# An antibody Fv against a Roseofilum transposase

One lysine stood out on the surface of this target, a transposase from Roseofilum (possibly a single domain of it). In the starting model it projected from a helix into the meeting point of both antibody chains. None of these antibodies was made or assayed, so every structure and binding effect is a prediction.

Target sequence: MNQKSYRRGRHSVTLLHVYLVFVVKYRRKVLATQIRLRITEILKELGKKMDFAVLEIDGEEDHIHLLIEYPPTYSISKLVNHLKGVSSRLLRKEFNLVPHSDHLWSPSYFAISCGGAPIEKIKQYIQQQGEKPPTAKLKGGA

Starting Fv: VH: QVQLQQWGAGLLKPSETLSLTCGVYGESVSNRLWSWVRQPPGKRLEWIGEIDGSGNPNYHPSLKSRVTISLDMSKNQFSLNLTSVTAADTAVYFCARVLFSKKQEDAPWGQGTLVTVSS VL: DIQMTQSPSFVSASVGDRVTITCRASQGVLRFLAWYQQKPGKAPKLVIYAASRLASGVPSRFSGSGSGTEFTLTISSLQPEDFATYYCQHLFEDSSFGQGTKLEIK

This is the structural model for those sequences.
């Protein structure tokens, strides 16, 4: 019973998922386990406020990756900008990870739509790996 | 050790623009988050907004259309502009450092400036 | 908009008493919560940050606890200089303050 609810708007029924990877600026290795746990808390709480769901999140010291279910009223770029902006600002209130005149995240990101892939397979990948983005597909694009 | 000093006009008429400046002494304005807070007479503190060391502000939604917070790195200052003031904007205005994270975390505040908007 | 509600609004207490003030947020703010002390005519002074960490120069009789939506400031043995108004503030993205708790001498 994993497909029990769709997102319903006035004129829409949707189930939109995106897989995202954010890389720390300059690949700084500042995301210790405590920091990644805090990022998870922040982003899930933000989702309650902004009406999106963080279904899975994991990462390593220099990146995170996320599975997000989101409303059709957000562009991917708007969602990404908000996720990065809020996490960076709140983490810097709690930790001195990077200079306040700089940014935590690289301006680039990886995003892939998950509409054709089984969500359970994507969740399992995130849970079991966590440390590697899907680099083969990114390099394949070059 | 870090001190904040603020200045600006304290008496305004309706529809004018409130303009306050906060000077930061003892550290670079680019190293921290900085905020403006106000307190109407006899009432609670009200957060206006904050600005980071890169000059990116974040404002309270109810004031966002009228407020501008700016960073001046050459003078080591940050400022508040609030347009189209009314009597409801009468308050003591404070600048403050926003920082939680480390050892030696005081949170210095400016001395306060009473701004009165005549009716 | 996250609303902050403090209780009680007033406390009448004697030197040496233990006082507890609570703050409730309408939505979760994790540990992005601070407590301030304000005396008449003065700027607020930070007492507790990150819900439970004591600010520099603040006596150890002050302590904070809580996370999410419910937070507590405790003064274990009141001193004459502790009579003031106390405010909580959340700093989760935007910010707001509680209405204050005035602590008066009995």
């Amino acid at each position: 019973m994993n497909q029990k609810s769709y997102r319903r708007g006035r004129h829409s029924v949707t189930l939109l998922h995106v897989y995202l990877v954010f890389v720390v600026k300059y690949r700084r290795k500042v995301l210790a386990t405590q920091i990644r746990l805090r990022i998870t808390e922040i982003l899930k709480e933000l989702g309650k406020k902004m009406d999106f769901a963080v279904l899975e999140i994991d990462g390593e010291e220099d990146h995170i990756h996320l599975l997000i279910e989101y409303p059709p009223t957000y562009s991917i770029s708007k969602l990404v900008n908000h996720l990065k902006g809020v996490s960076s600002r709140l983490l810097r209130k709690e930790f001195n990870l990077v200079p306040h005149s700089d940014h935590l995240w690289s301006p680039s990101y990886f995003a892939i739509s998950c509409g054709g892939a089984p969500i359970e397979k994507i969740k399992q990948y995130i849970q079991q790996q966590g440390e590697k983005p899907p680099t083969a597909k990114l390099k394949g694009g070059a | 050790q870090v001190q904040l000093q603020q200045w600006g006009a304290g008496l305004l008429k309706p529809s004018e623009t409130l303009s306050l400046t906060c000077g930061v002494y003892g550290e670079s304005v680019s190293n921290r988050l900085w905020s403006w807070v106000r307190q109407p007479p006899g009432k609670r503190l009200e957060w206006i907004g904050e600005i980071d060391g890169s000059g990116n502000p974040n404002y309270h939604p109810s004031l966002k259309s009228r407020v501008t917070i700016s960073l001046d790195m050459s003078k080591n200052q940050f400022s508040l502009n609030l347009t189209s003031v009314t009597a409801a904007d009468t308050a003591v205005y404070f600048c403050a450092r926003v920082l939680f994270s480390k050892k030696q975390e005081d949170a210095p505040w400016g001395q306060g400036t009473l701004v009165t908007v005549s009716s | 908009d996250i609303q902050m509600t403090q209780s009680p609004s007033f406390v009448s207490a004697s030197v040496g008493d233990r006082v507890t003030i609570t703050c409730r947020a309408s939505q979760g703010v994790l540990r992005f919560l601070a407590w301030y002390q304000q005396k008449p005519g003065k700027a607020p002074k930070l007492v507790i940050y990150a819900a439970s960490r004591l600010a520099s120069g603040v006596p150890s009789r002050f302590s904070g606890s809580g996370s999410g939506t419910e937070f507590t400031l405790t003064i274990s043995s009141l001193q004459p200089e502790d009579f003031a108004t106390y405010y909580c503030q959340h700093l989760f993205e935007d910010s707001s303050f509680g209405q204050g708790t005035k602590l008066e001498i009995k």

HC and LC mark the binder's heavy and light chains, numbered sequentially rather than by an antibody scheme. The lysine, target Lys93, lay near target Arg89 and Arg92, which faced the HC. The LC covered a greasy patch around target Ile42 and Leu90. Each mutant was built from and compared with the reference, the best design so far.

## The heavy chain and the basic helix

The first mutant changed HC Leu33 to Phe, HC Phe100 to Tyr and HC Lys103 to Glu. Leu33 had rested against target Lys93 and His100, Phe100 against Lys93, and Lys103 had no lasting contact. Predicted affinity rose greatly, and this mutant became the reference.

HC Phe33 lay across target Arg89, Arg92 and Lys93, HC Tyr100 added a hydrogen bond to Lys93, and HC Glu103 grazed target Asn96. Aromatic faces suit long cationic side chains, which may have outweighed the loss of some polar contacts elsewhere, although no mutation was tried alone.

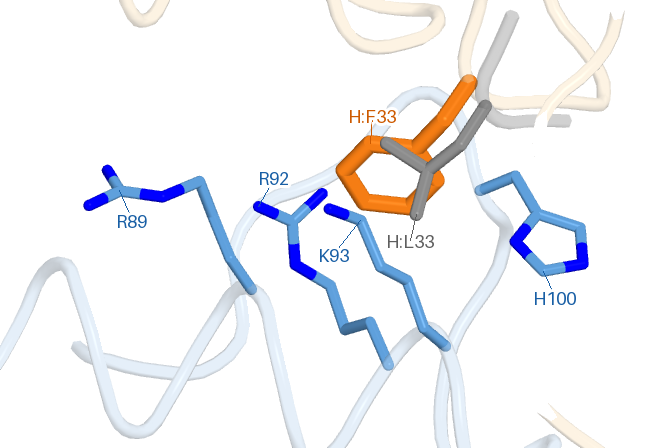
HC Leu33 to Phe beside target Arg89, Arg92, Lys93 and His100, with the old side chain gray, the new one orange and target residues blue. Throughout, dashed lines are the polar contacts of just the one model drawn; some don't hold up in repeat predictions, and the text doesn't count them.

Next came HC Asp52 to His and LC Leu30 to Met. The aspartate had formed a salt bridge with target Arg92, and the leucine had touched target Glu41, Ile42 and Glu45. Computed binding went down. The Fv docked differently, with HC His52 at target Lys48 and LC Met30 at target His82, Gly85 and Val86. Losing the charge pair may have loosened the original arrangement.

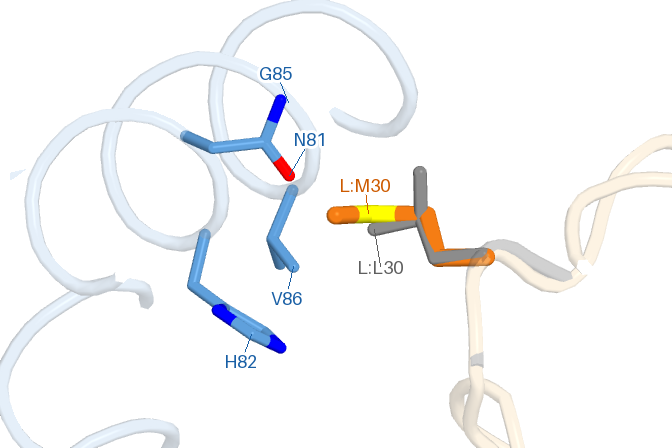
LC Leu30 to Met, superposed, near target His82, Gly85 and Val86.

Another mutant combined HC Glu50 to Lys, HC Gly53 to Tyr and LC Gly28 to Lys. Glu50 had paired with target Lys93, Gly53 had skimmed target His100 and Ser101, and Gly28 had made a backbone hydrogen bond to target Glu45. This was a far poorer predicted binder, with no reliable placement on the target. Charge reversal beside Lys93 was one plausible cause, and crowding at the former glycines another.

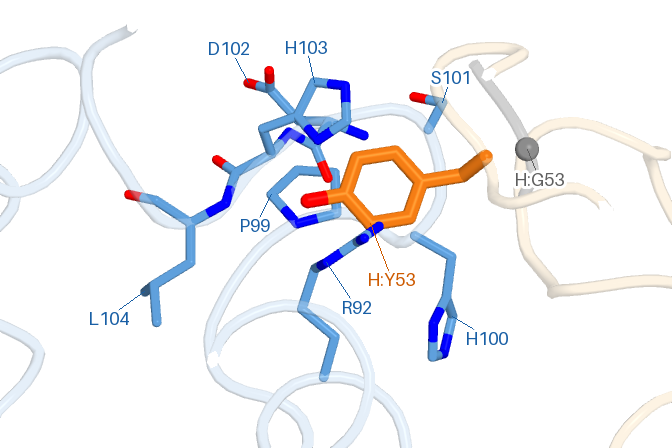
HC Gly53 to Tyr, superposed, near target Arg92, His100 and Ser101.

HC Glu50 to Gln was paired with HC Ser54 to Arg, altering the salt bridge partner of target Lys93 and a residue nestled against target Ser101. The pair was predicted to weaken binding greatly. In a changed orientation, HC Gln50 found no lasting partner and HC Arg54 sat near the like charge of target Lys48. Both mutations made the HC more positive, probably a poor match for this basic surface.

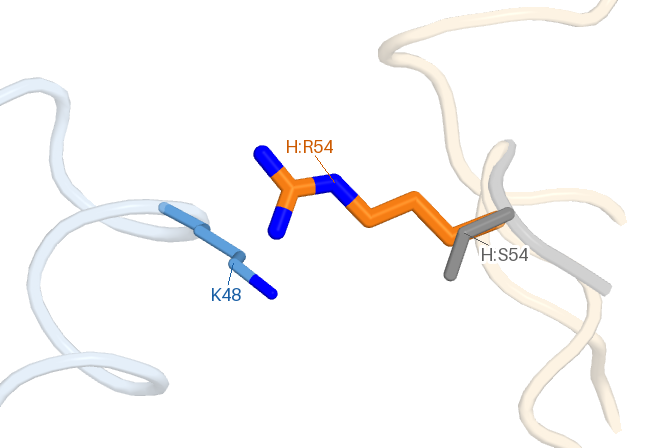
HC Ser54 to Arg, superposed, near target Lys48.

## The light chain and the hydrophobic patch

HC Arg32 to Met, HC Phe33 to Thr and LC Leu30 to Arg followed. Arg32 had brushed target His100, Phe33 had covered the basic helix, and Leu30 had lain against target Glu41, Ile42 and Glu45. Predicted affinity fell steeply, and no trustworthy complex emerged. Threonine likely offered too little surface to replace the ring, while arginine may have fitted badly over Ile42 despite the neighboring acids.

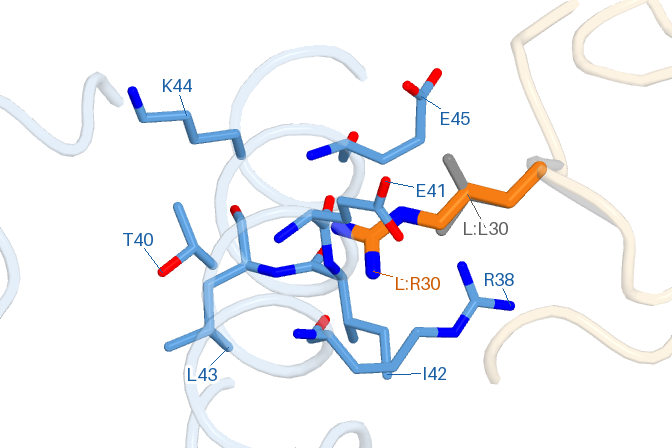
LC Leu30 to Arg, superposed, near target Arg38, Glu41, Ile42 and Glu45.

The next mutations looked conservative: HC Asp52 to Glu, at the salt bridge with target Arg92, and LC Phe92 to Leu, where the ring had contacted target Ile42, Glu45, Leu46 and Leu90. Computed binding went far down, and the docking was uncertain. Since glutamate kept the charge, the smaller hydrophobic side chain was the likelier cause.

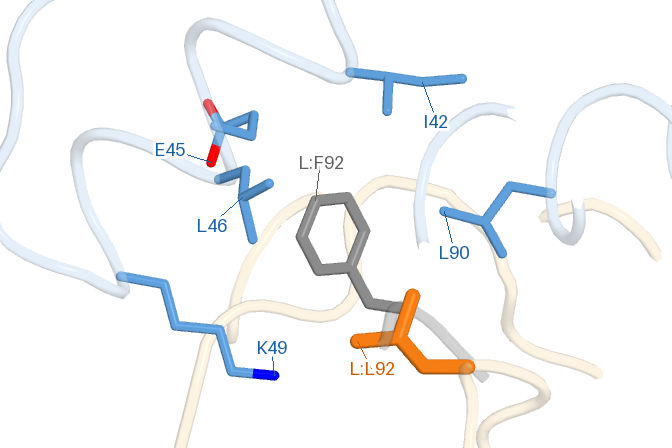
LC Phe92 to Leu among target Ile42, Glu45, Leu46 and Leu90.

HC Leu99 to Ala and LC Arg31 to Ser replaced residues without steady target contacts in the reference. Together they were expected to enhance affinity, and both were carried forward. HC Ala99 still touched nothing consistently, but LC Ser31 hydrogen-bonded to target Arg38. The starting model had placed LC Arg31 near that same arginine, so exchanging a like charge for a hydroxyl plausibly helped, though the alanine may also have contributed.

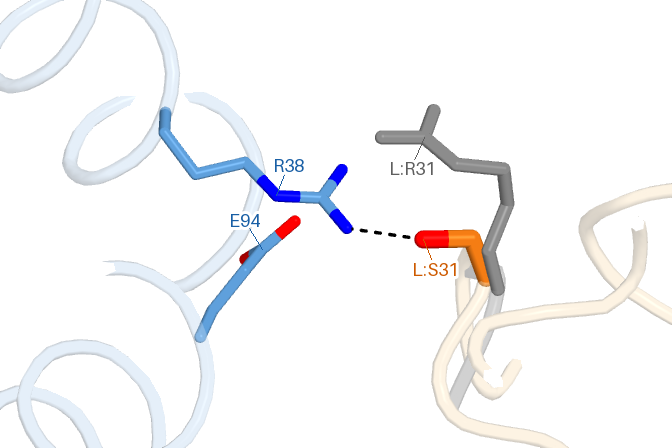
LC Arg31 to Ser near target Arg38 and Glu94.

## CDR-H2 and the target loop

One mutant carried HC Glu50 to Tyr, HC Ser54 to Gly and HC Pro57 to Asn. In the reference, Glu50 bridged target Arg89 and Lys93, Ser54 touched target Ser101, and the Pro57 backbone hydrogen-bonded to Arg89. Predicted affinity dropped sharply. The Fv shifted, leaving HC Tyr50 grazing target Lys49 and the other new residues without steady partners. Lysine, glutamine and tyrosine at HC position 50 had all accompanied large predicted losses, suggesting a need for the acid.

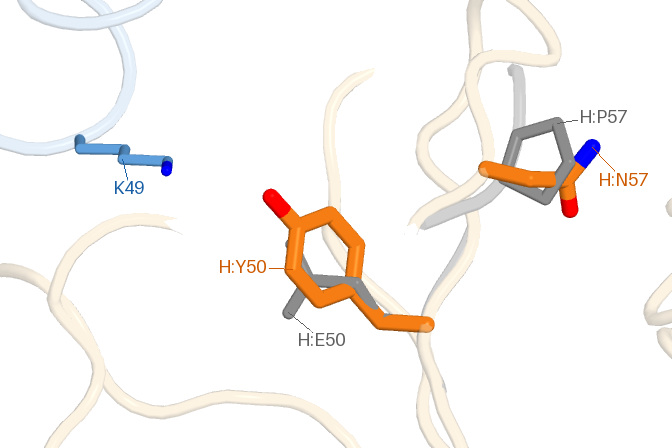
HC Glu50 to Tyr and HC Pro57 to Asn, superposed, with target Lys49.

HC Asp52 to Glu returned, now with HC Asn58 to Val. The original residues had engaged target Arg92 and Arg89, respectively. Computed binding stayed about level, so the reference was kept. HC Glu52 formed salt bridges with both arginines and HC Val58 still met Arg89, but HC Val98 lost contact with target Lys93. Either acid thus seemed acceptable at HC position 52.

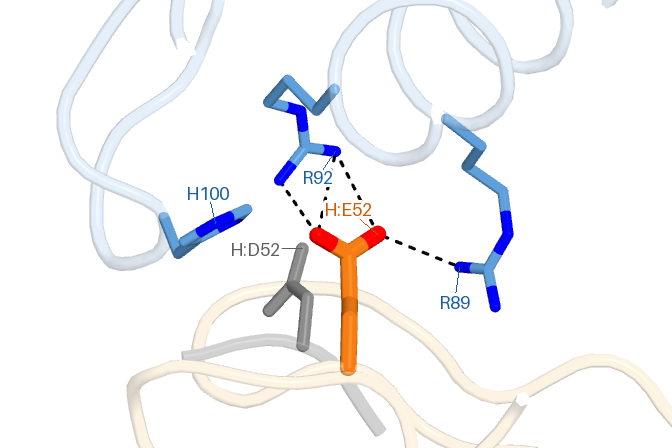
HC Asp52 to Glu beside target Arg89, Arg92 and His100.

HC Ser54 to Arg was then combined with LC Phe92 to Leu. The serine had adjoined target Ser101, and the phenylalanine target Glu45, Leu46 and Leu90. The combination was expected to reduce affinity greatly.

HC Arg54 reached along the target loop and hydrogen-bonded to His103, but approached the positive charge of target Arg92. LC Leu92 made only glancing contact with target Leu90 and Lys93, and LC Glu93 lost its salt bridge to target Lys49. Repulsion and poorer packing probably outweighed the added contacts.

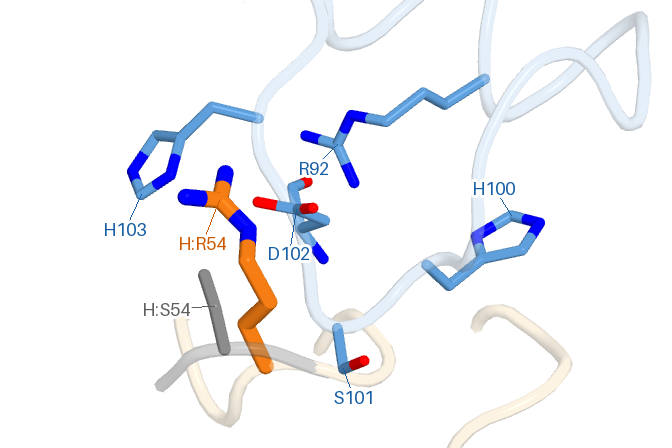
HC Ser54 to Arg beside target Arg92, His100, Ser101 and His103.

HC Phe33 to Leu restored a starting residue, alongside HC Gly53 to Lys. The ring had spanned target Arg89, Arg92, Lys93 and His100, and the glycine had shared a backbone hydrogen bond with His100. The result was a much poorer predicted binder that could not be placed with confidence. Leucine had allowed docking in the starting design, so suspicion fell on inserting a long cation where the backbones met.

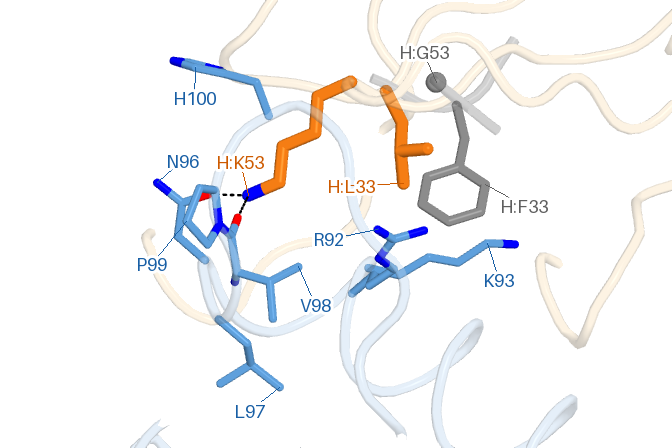
HC Phe33 to Leu and HC Gly53 to Lys near target Arg92, Lys93 and His100.

## CDR-H3 and the light-chain loops

HC Ser54 to Arg appeared again, with HC Tyr100 to Met and LC Gly28 to Phe. These positions had contacted target Ser101, target Lys93 and Glu94, and target Glu45, respectively. Computed binding fell a long way, without a dependable model of the complex. The mutations could not be separated, but arginine at HC position 54 had now accompanied a large predicted loss in every combination.

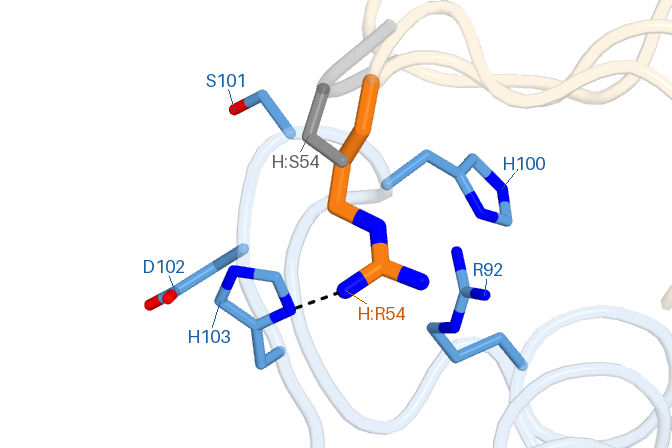
HC Ser54 to Arg near target Arg92, Ser101 and His103.

Then came HC Tyr100 to Leu, HC Ser101 to Thr and LC Phe92 to Glu. Tyr100 had leaned on target Lys93 and Glu94, Ser101 had skimmed those residues and Asn96, and Phe92 had covered target Glu45, Leu46 and Leu90. The set was predicted to weaken binding severely, and the orientation remained unresolved. A carboxylate among leucines and beside another acid was probably costly, as was losing the aromatic rings.

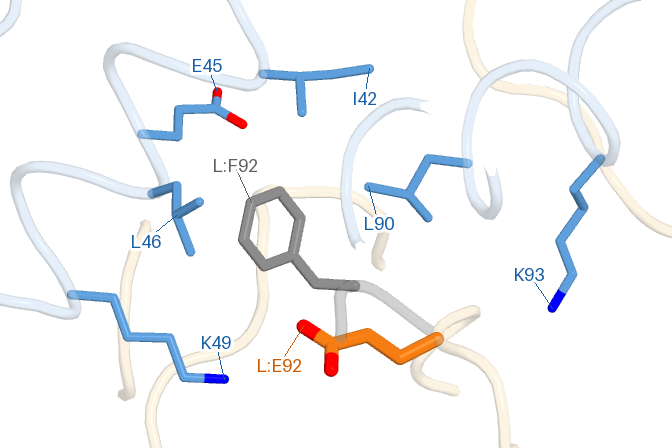
LC Phe92 to Glu among target Glu45, Leu46, Lys49 and Leu90.

HC Ser101 to Gly and LC Leu30 to Phe altered a light contact around target Glu94 and a closer one with target Glu41, Ile42 and Glu45. Predicted affinity fell greatly, again with no credible docking. No contacts were available to explain this, though methionine, arginine and phenylalanine at LC position 30 had all appeared in poorer predicted binders, hinting at a preference for leucine's shape.

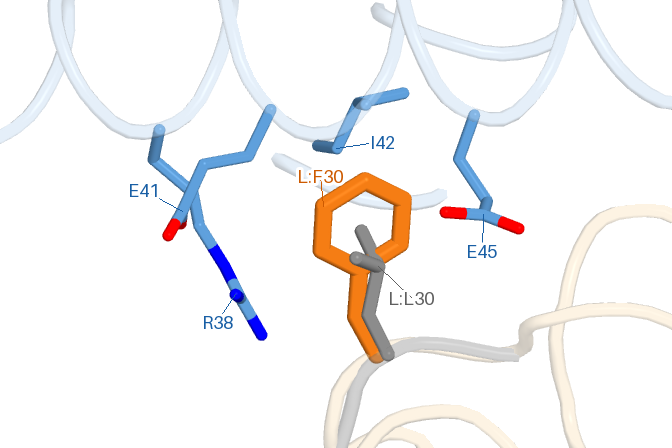
LC Leu30 to Phe, superposed, near target Arg38, Glu41, Ile42 and Glu45.

HC Tyr100 to Asp replaced the ring against target Lys93 and Glu94, while LC Gly28 to Tyr changed the residue whose backbone bonded to target Glu45. Computed binding went down. HC Asp100 touched Lys93 without forming a salt bridge, and LC Tyr28 rested on Glu45 without the hydrogen bond. New contacts from HC Lys102 to target Arg92 and His100 apparently did not compensate.

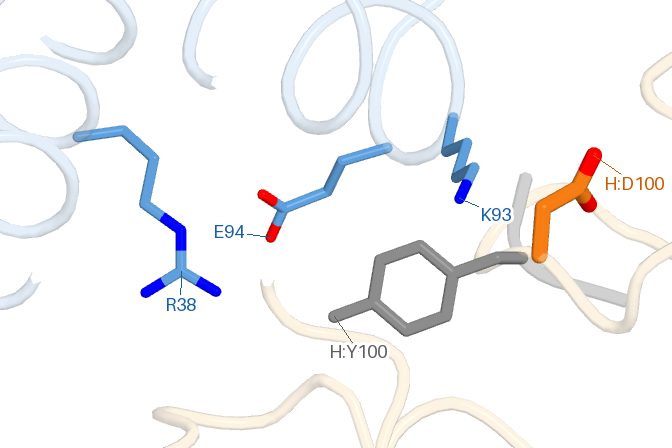
HC Tyr100 to Asp near target Arg38, Lys93 and Glu94.

LC Ser31 to Ala removed the hydroxyl that had bonded to target Arg38, and LC Phe92 to Val shortened the side chain against target Glu45, Leu46 and Leu90. This mutant was expected to reduce affinity sharply and gave no convincing complex. Like leucine and glutamate, valine probably could not cover the patch as the ring had, although the missing hydroxyl may also have mattered.

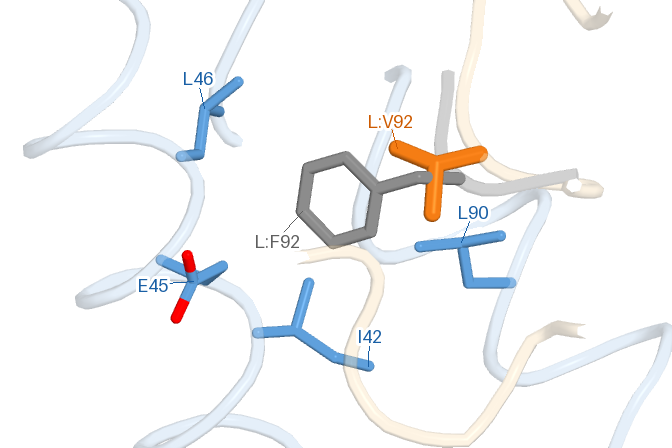
LC Phe92 to Val, superposed, near target Ile42, Glu45, Leu46 and Leu90.

HC Arg32 to Tyr and LC Asp94 to Tyr changed residues that had only brushed target His100 and Lys49, respectively. Predicted affinity rose, and the mutant became the reference. The tyrosines themselves made only light contact, HC Tyr32 with His100 and LC Tyr94 with Lys49 and target His82. Nearby, LC Asp1 gained a salt bridge with Lys49 and LC Glu93 a hydrogen bond to His82, so the benefit may have been indirect.

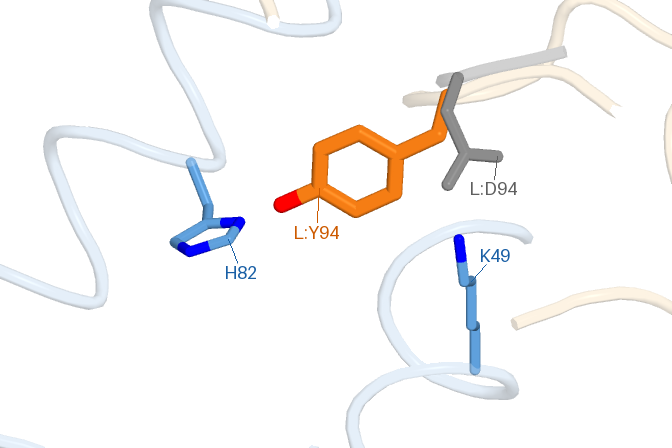
LC Asp94 to Tyr beside target Lys49 and His82.

## The site as a whole

That last reference was the best design, a far better predicted binder than the start, with a confidently modelled interface. It carried HC Tyr32, Phe33, Ala99, Tyr100 and Glu103, and LC Ser31 and Tyr94.

Final Fv: VH: QVQLQQWGAGLLKPSETLSLTCGVYGESVSNYFWSWVRQPPGKRLEWIGEIDGSGNPNYHPSLKSRVTISLDMSKNQFSLNLTSVTAADTAVYFCARVAYSKEQEDAPWGQGTLVTVSS VL: DIQMTQSPSFVSASVGDRVTITCRASQGVLSFLAWYQQKPGKAPKLVIYAASRLASGVPSRFSGSGSGTEFTLTISSLQPEDFATYYCQHLFEYSSFGQGTKLEIK

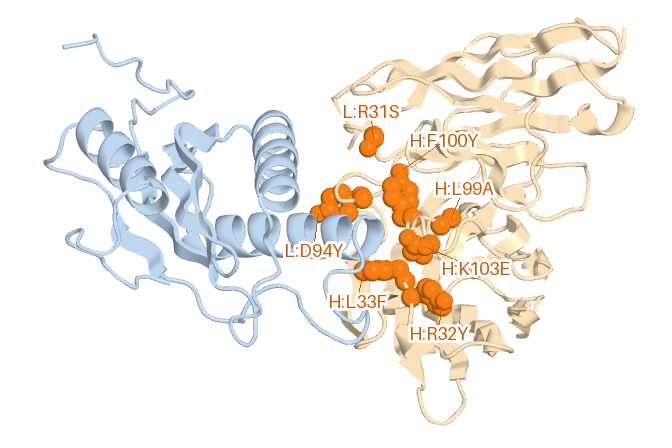
The final complex, with the target pale blue, the binder pale orange and side chains that differ from the start as orange spheres.

Because mutations always came in groups, preferences at single positions remained inferences. Against target Arg89, Arg92 and Lys93, the predictions favored aromatic rings at HC positions 33 and 100, glutamate at HC 50 and either acid at HC 52. Small residues suited the close approaches: HC Gly53 and Ser54 at the target loop, and LC Gly28 at target Glu45.

Over the target's hydrophobic patch, the models favored LC Phe92 and Leu30, with the unchanged LC Phe32 alongside. At its edges they favored LC Ser31 facing target Arg38, and the acids LC Asp1 and Glu93 facing target Lys49. They argued against adding positive charge to CDR-H2, enlarging the contact glycines or giving up the central aromatic rings.